User: The target is a Bacteroidales protein containing a Phage-Barnase-EndoU-ColicinE5/D-RelE like nuclease 3 domain, and the binder is an antibody Fv. Where do they meet?

Target, possibly a single domain: MRFTVTNGIKMDVEVTKSDLKTIASKNTQDNRFNAFKNKLAQDIRGFIEKAKYEGWREVIPGKHPETAYFAYFSRELGEKAYLCIRKIKNTGLFKPYAIIDQKTFDAEITNLRK

Starting Fv: VH: QVQLVQSGAEVKKPGSSVKVSCKASGYNFAKHFINWVRQAPGQGLEYLGIILALGGMKNYNEKFKGRVTITADKSTSTAYMELSSLRSEDTAVYYCARIVNPNLYVEKDEAVWGQGTMVTVSS VL: DVVMTQSPLSLPVTLGQPASISCRSSQSLVKSQGRIRLYWFQQRPGQSPRRLIYQGSNRDSGVPDRFSGSGSGTDFTLKISRVEAEDVGVYYCMQANNFPITFGQGTKLEIK

A model of the two together, with the target as the first chain:
């Protein structure tokens, strides 16, 4: 599935069954958040269209060789969730990677910029 | 030192296009957004759009609806703003700027503005 | 779009006296972890804008401590404890919480 969205940032997005399976497999110890995450993944386009840009990070050298960078978007639906989306070097398409909670987002974006 | 240096003043006729350049130095150009802002004589600041110089993330203020194109060339550390179908009301000083950190949670980032490029549109 | 409303739009001040500029946003400017997406800029006559305050209350390098920013939510204030001649210019608040980035109308500060 490919589509274009604009939510502060214009993106061409591709979502495959493999992408959705990856999101579903990335669980926390909080089963309530895992259920919430899996509901959000059922309408990933709706999530992206209504989410707010939060930041980006570089890939670690030697990791994710096909990825140019990661970008993060948030949405609040009773509680806050963050979409981690990656930009693919050779296609320029954005592909969803994970839906994460506030604790994980803080570890990945707010604390990695030292 | 972080610097943004813009191309020189331009005088244009209605209906033509203008392309303003913005050369960055003193920092990693690819890792930052470049914003474009304009100011008509005696008026306030008006936002045009944004680009992440690494590529892929950009957007434009809807008010300019297809007349503005923003690009970046990493190899020369230069951003460009092109405004097409010029009108007299597009007469303004055009600025490029780093004004916010691309990671909205980083506490501090350097802000720097280009010196501005006067674009005059007259018949 | 988030509307930014400044008051006053014209601010004549006697040298050495305090000055205060208000900025109100149509939406809250607080992001995750309480960070405030509100910024203050100064534009001296004939010059490019210069950032004074980032994220509500933090002074940029080289900005005198007589400048202070405060506020949260939708109501923000820039204060100058003692106005100096070099403070003449136009002051803008700016939000970066929602795209597009939007500015207040500007407050022209003049010496009486």
């Amino acid at each position: 599935m490919r589509f274009t969205v604009t939510n502060g940032i214009k993106m061409d997005v591709e979502v495959t069954k493999s992408d959705l399976k990856t999101i579903a497999s990335k669980n926390t110890q909080d089963n309530r958040f895992n259920a919430f995450k899996n509901k959000l993944a059922q309408d990933i386009r709706g999530f992206i269209e209504k989410a707010k840009y939060e930041g980006w990070r570089e890939v670690i050298p030697g990791k994710h060789p096909e990825t140019a960078y990661f970008a993060y978007f948030s949405r609040e639906l009773g509680e806050k969730a963050y979409l981690c989306i990656r930009k693919i070097k050779n296609t320029g398409l954005f592909k969803p990677y994970a839906i994460i909670d506030q604790k994980t987002f803080d570890a990945e974006i707010t604390n990695l910029r030292k | 030192q972080v610097q943004l240096v813009q191309s020189g003043a331009e005088v244009k006729k209605p209906g033509s296009s203008v392309k303003v350049s913005c050369k960055a130095s003193g920092y990693n150009f690819a890792k930052h957004f470049i914003n474009w802002v304009r100011q008509a004589p005696g008026q306030g600041l008006e936002y045009l759009g944004i680009i992440l110089a690494l590529g892929g993330m950009k957007n434009y203020n809807e008010k300019f609806k297809g007349r503005v194109t923003i690009t970046a060339d990493k190899s020369t550390s230069t951003a460009y703003m092109e405004l097409s179908s010029l009108r007299s009301e597009d007469t303004a000083v055009y600025y490029c700027a780093r004004i916010v950190n691309p990671n909205l949670y980083v506490e501090k980032d350097e802000a720097v503005w280009g010196q501005g490029t006067m674009v005059t549109v007259s018949s | 779009d988030v509307v930014m409303t400044q008051s006053p739009l014209s601010l004549p001040v006697t040298l050495g006296q305090p000055a205060s500029i208000s900025c109100r946003s149509s939406q809250s400017l607080v992001k995750s972890q309480g960070r405030i997406r509100l910024y203050w800029f100064q534009q001296r006559p004939g010059q490019s804008p210069r950032r004074l305050i980032y994220q509500g209350s933090n002074r940029d390098s080289g900005v005198p401590d007589r400048f202070s920013g405060s506020g949260s939510g939708t109501d923000f204030t820039l204060k100058i404890s003692r106005v100096e001649a070099e403070d003449v210019g136009v002051y803008y608040c700016m939000q970066a919480n929602n795209f597009p980035i939007t500015f207040g109308q500007g407050t022209k500060l003049e010496i009486k």

Expert: The site spans target strands bearing Tyr53, Trp56 and Tyr69, loop residues Gly8, Ile9 and Glu58, and a helical stretch including Phe105 and Arg113. All structures and outcomes here are computed predictions, not measurements. Numbering is sequential along each chain, not by an antibody scheme. Each round edits the template, the best design so far.

User: Heavy Gly55, in CDR-H2, hydrogen-bonds through its backbone to target Tyr69. Is Gly55Phe expected to keep, gain or lose binding?

Expert: It is likely to lose binding, so the template stays. The variant has no reliable pose, but the loop may need glycine's small size or backbone freedom.

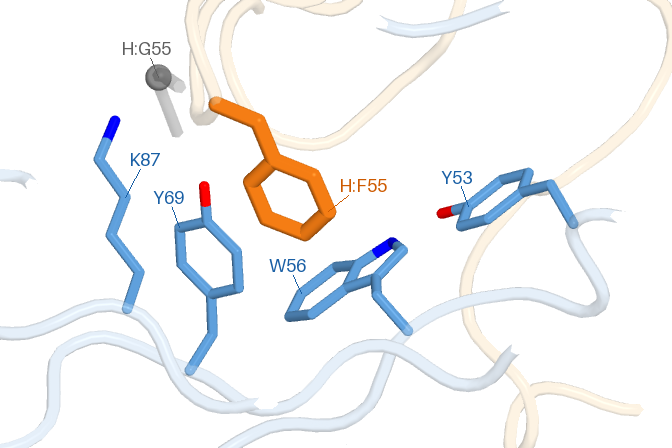
Heavy Gly55Phe, old residue gray and new orange, with target Tyr53, Trp56 and Tyr69 in blue. Dashes in these pictures mark polar contacts in a single prediction; the text goes by what most predictions agree on, which may be fewer bonds.

User: Would you keep or drop heavy Gly55Tyr + Asn103Ile + Leu104Trp? Gly55 bonds to target Tyr69. In CDR-H3, Asn103 contacts target Gly55 and Trp56, bonding to the latter's backbone, while heavy Leu104 grazes target Tyr53 and Glu54.

Expert: Drop it; predicted binding suffers badly. The new contacts are uncertain. Replacing the glycine may again contribute, but these edits cannot be separated.

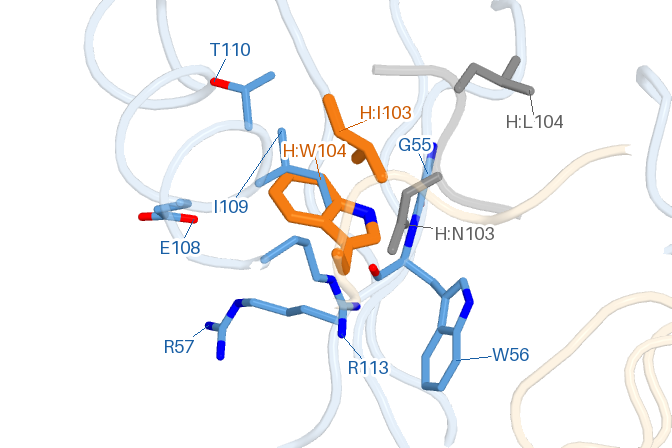
Heavy Asn103Ile + Leu104Trp, overlaid near target Gly55, Trp56 and Ile109.

User: Heavy Asn59, in CDR-H2, touches target Gly8 and hydrogen-bonds to its backbone. If built, would Asn59Tyr beat the template?

Expert: Probably not; it would fall far short. No dependable pose emerges, though a bulky ring plausibly cannot reproduce the small amide's bond.

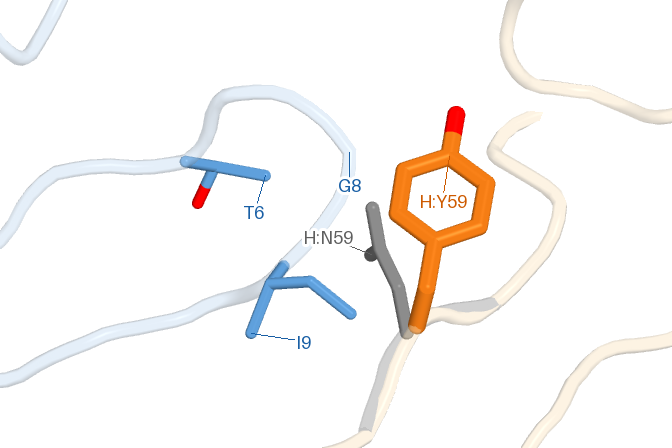
Heavy Asn59Tyr, overlaid near target Thr6, Gly8 and Ile9.

User: Heavy Met57, in CDR-H2, nestles among target Ile9, Tyr53, Trp56, Tyr69 and Phe94. Should Met57Phe be avoided?

Expert: Yes, predicted binding drops sharply. The variant cannot be placed with confidence. Flexible methionine may fit this hydrophobic patch where a rigid ring cannot.

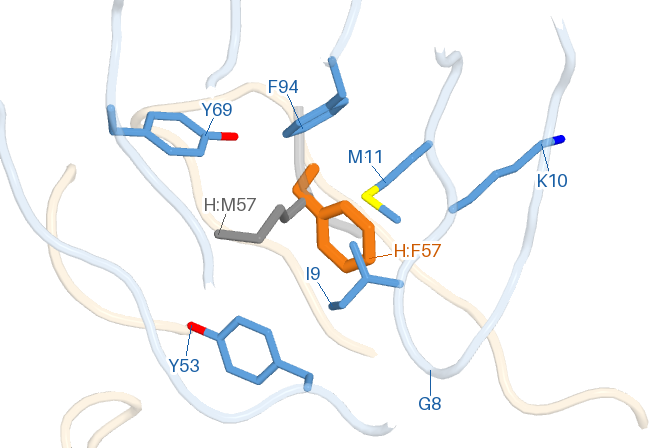
Heavy Met57Phe, overlaid near target Ile9, Tyr53, Tyr69 and Phe94.

User: What is expected of heavy Leu104Phe + heavy Tyr105Asn + light Lys31Arg? Heavy Leu104 grazes target Tyr53 and Glu54, and heavy Tyr105 rests against target Glu54, Phe105 and Thr110. Light Lys31, in CDR-L1, skims target Lys52 through Glu54.

Expert: A large gain in binding is likely, and this becomes the template. Heavy Phe104 contacts target Glu54, Gly55, Trp56, Tyr72, Phe105 and Ile109, and its backbone bonds to target Arg113 and the Trp56 backbone. Heavy Pro102 also pairs with that backbone, while heavy Asn103 loses its bond there. Heavy Asn105 bonds to target Glu58's backbone.

Light Arg31 forms a salt bridge with target Glu54 and bonds to target Tyr53's backbone, despite the nearby positive charge of target Lys52. CDR-H3 appears to settle differently, but no single edit can take the credit.

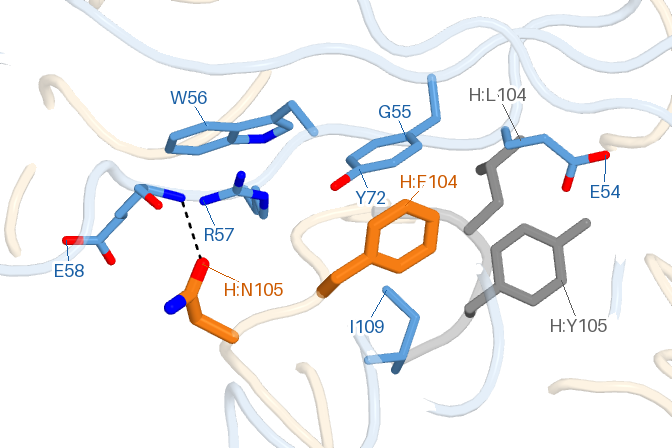
Heavy Leu104Phe + Tyr105Asn, overlaid near target Trp56, Glu58, Tyr72 and Ile109.

User: Heavy Lys58, in CDR-H2, pairs backbone to backbone with target Lys10. Would you keep Lys58Tyr?

Expert: Keep it; modelled binding improves, and it joins the template. The backbone bond survives, and tyrosine now lies against target Lys10. Added packing and one less positive charge beside that lysine may both help.

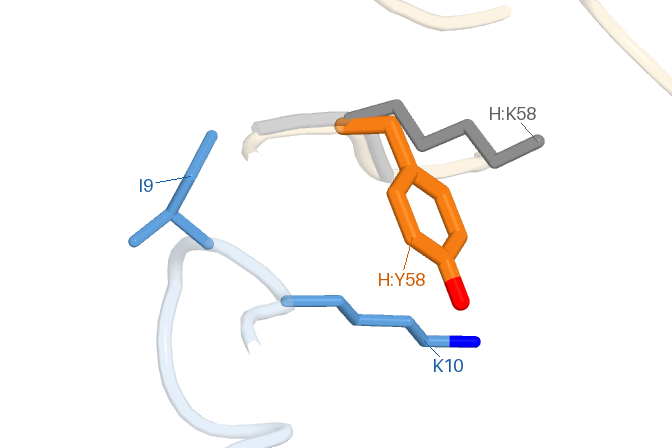
Heavy Lys58Tyr with target Ile9 and Lys10.

User: Light Asn97, in CDR-L3, only brushes target Lys52. Would Asn97Asp outdo the template?

Expert: Probably not; they would be about even, so the template stands. Aspartate forms a salt bridge with that lysine, but the cost of shedding water may cancel the benefit.

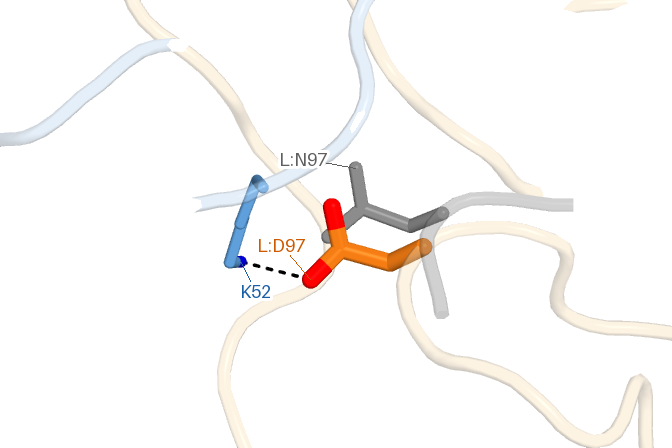
Light Asn97Asp with target Lys52.

User: Should heavy Lys31Arg + Asn103Gln + Phe104Pro be avoided? Lys31, in CDR-H1, touches target Trp56 and forms a salt bridge with target Glu58. Heavy Asn103 touches that tryptophan too, and heavy Phe104 spans the target's strands and helix.

Expert: Yes, predicted binding drops. Heavy Arg31 keeps the lysine's contacts and heavy Gln103 bonds to target Trp56's backbone, but heavy Pro104 retains only target Ile109. Heavy positions 102 and 104 both lose their backbone pairing. Proline, lacking a backbone NH, is the likeliest cause, though this round does not isolate it.

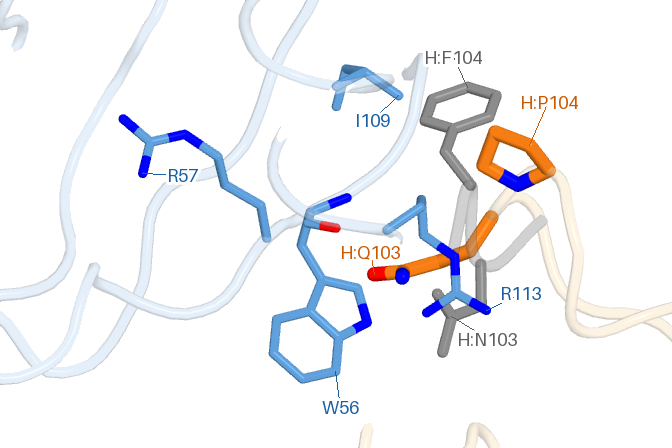
Heavy Asn103Gln + Phe104Pro, overlaid near target Trp56, Ile109 and Arg113.

User: Is heavy Gly56Phe + heavy Val106Trp + light Phe99Leu expected to keep, gain or lose binding? Heavy Gly56, in CDR-H2, skims target Lys10, Met11, Tyr69, Lys87 and Phe94. Heavy Val106, in CDR-H3, bonds through its backbone to target Arg113. Light Phe99, in CDR-L3, contacts target Gly8.

Expert: It is likely to lose a great deal. Heavy Phe56 gains broad contact, including target Met11, Tyr69 and Phe94. Heavy Trp106 touches target Arg113 without the bond, light Leu99 hardly reaches target Gly8, and heavy Phe33 and Leu52 leave target Trp56. The added bulk may displace useful neighbours, but the blame cannot be assigned.

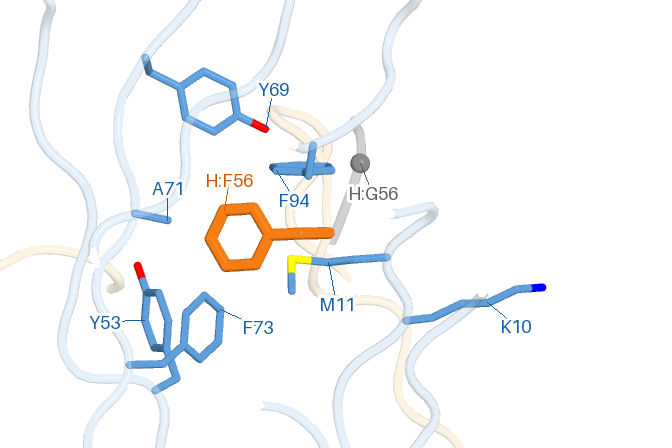
Heavy Gly56Phe, overlaid near target Met11, Tyr53, Tyr69 and Phe94.

User: Light Gln33, in CDR-L1, now makes only glancing contact with target Gln102 and Asp106. Keep Gln33Arg or drop it?

Expert: Either way; predicted binding hardly shifts, and the template retains glutamine. Arginine forms a salt bridge with target Asp106, perhaps too peripheral to matter.

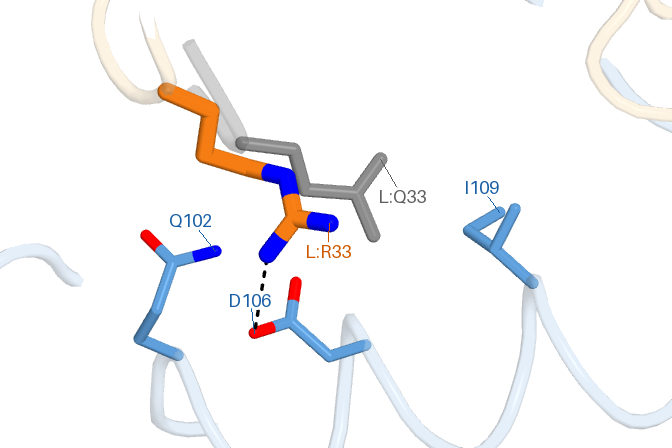
Light Gln33Arg with target Gln102, Asp106 and Ile109.

User: Would heavy Phe104Leu + light Arg31Ser + light Asn98Asp beat the template? Heavy Phe104 lies between target Trp56 and the helix, light Arg31 holds target Tyr53 and Glu54, and light Asn98, in CDR-L3, grazes target Lys52.

Expert: Probably not; it would fall short. Heavy Leu104 shifts to target Tyr53 and Glu54, light Ser31 makes no stable contact, and light Asp98 remains marginal. Losing arginine's interactions may let CDR-H3 slip, although the edits are not separated here.

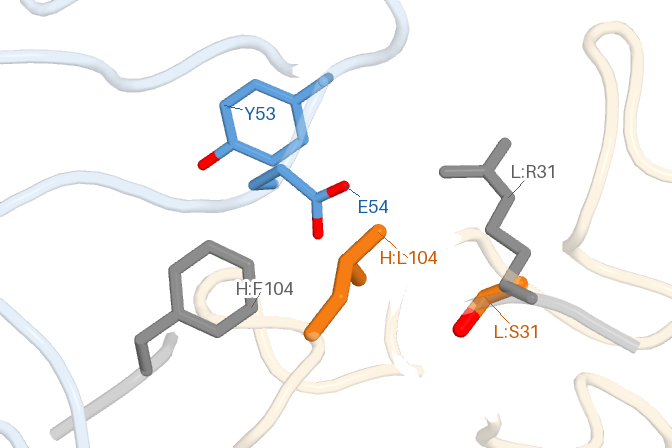
Heavy Phe104Leu + light Arg31Ser, overlaid near target Tyr53 and Glu54.

User: Heavy Ile50, in CDR-H2, scarcely reaches target Ile9. Should Ile50Leu be avoided?

Expert: Not necessarily; it is predicted to be neutral, and the template is unchanged. Leucine's contact is equally faint, so the different branching probably matters little.

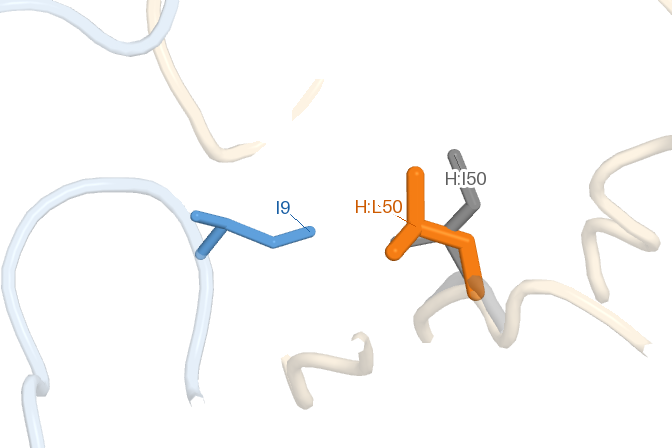
Heavy Ile50Leu with target Ile9.

User: What is expected of heavy Phe104Leu alone, given the phenylalanine's contacts with target Trp56, Tyr72, Phe105 and Ile109?

Expert: It is likely to keep binding, though the template retains phenylalanine. Leucine preserves the backbone bonds and most of the packing, so the ring seems dispensable. This suggests that round eleven's loss involves its light-chain edits, and that round five's gain owes much to heavy Asn105, light Arg31 or both.

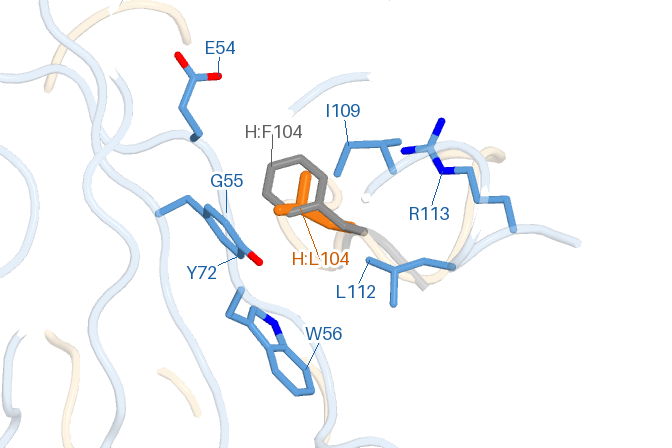
Heavy Phe104Leu with target Trp56, Tyr72 and Ile109.

User: Heavy Pro102, in CDR-H3, touches target Gly55 and pairs with target Trp56's backbone. Would you keep or drop Pro102Phe?

Expert: Keep it; predicted binding improves, making this the template. Phenylalanine preserves the pairing and leans on target Tyr53. Heavy Asn103 gains a hydrogen bond to target Glu58, and light Arg37 gains one to target Glu54's backbone. Aromatic packing and a loop adjustment may both contribute.

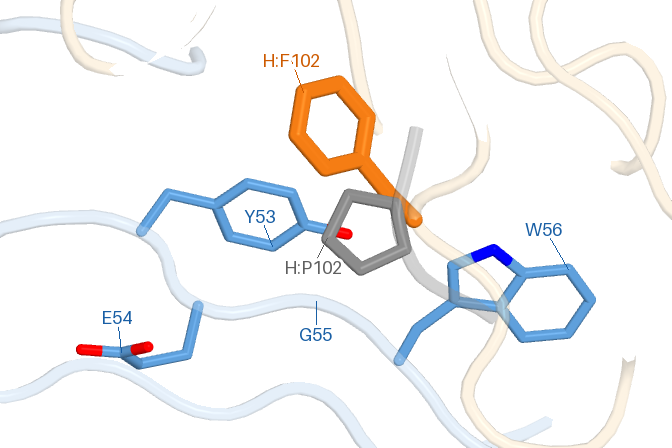
Heavy Pro102Phe with target Tyr53, Glu54, Gly55 and Trp56.

User: Which design is best overall, and what does this target want?

Expert: The best carries heavy Lys58Tyr + Pro102Phe + Leu104Phe + Tyr105Asn, together with light Lys31Arg. It is predicted to bind far better than the start, with a confidently modelled interface.

Final Fv: VH: QVQLVQSGAEVKKPGSSVKVSCKASGYNFAKHFINWVRQAPGQGLEYLGIILALGGMYNYNEKFKGRVTITADKSTSTAYMELSSLRSEDTAVYYCARIVNFNFNVEKDEAVWGQGTMVTVSS VL: DVVMTQSPLSLPVTLGQPASISCRSSQSLVRSQGRIRLYWFQQRPGQSPRRLIYQGSNRDSGVPDRFSGSGSGTDFTLKISRVEAEDVGVYYCMQANNFPITFGQGTKLEIK

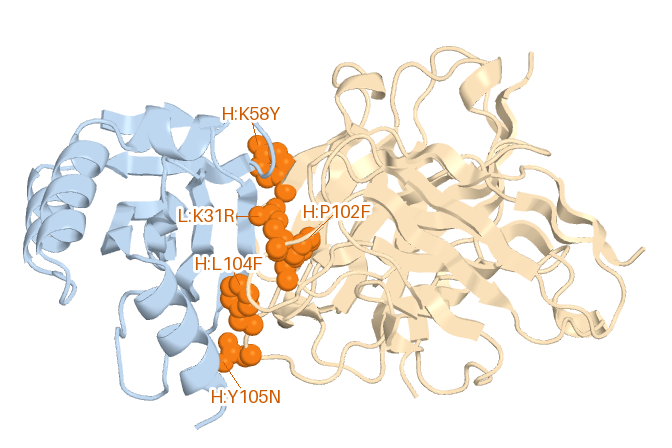
The final complex, target pale blue and binder pale orange, with side chains that differ from the start as orange spheres.

The predictions favor a CDR-H3 that pairs with target Trp56's backbone, with phenylalanine at heavy 102 against target Tyr53 and either phenylalanine or leucine at heavy 104 reaching the helix. They also favor heavy Asn105 beside target Glu58 and light Arg31 beside target Glu54, though neither is tested alone.

In CDR-H2, they favor glycine at heavy 55 and perhaps 56, flexible methionine at 57 in the hydrophobic patch, tyrosine at 58 against target Lys10, and asparagine at 59 bonding to target Gly8.

They argue against aromatic rings at heavy 55, 57 and 59, and probably against proline at heavy 104. Extra salt bridges from light 33 or 97 bring no predicted advantage.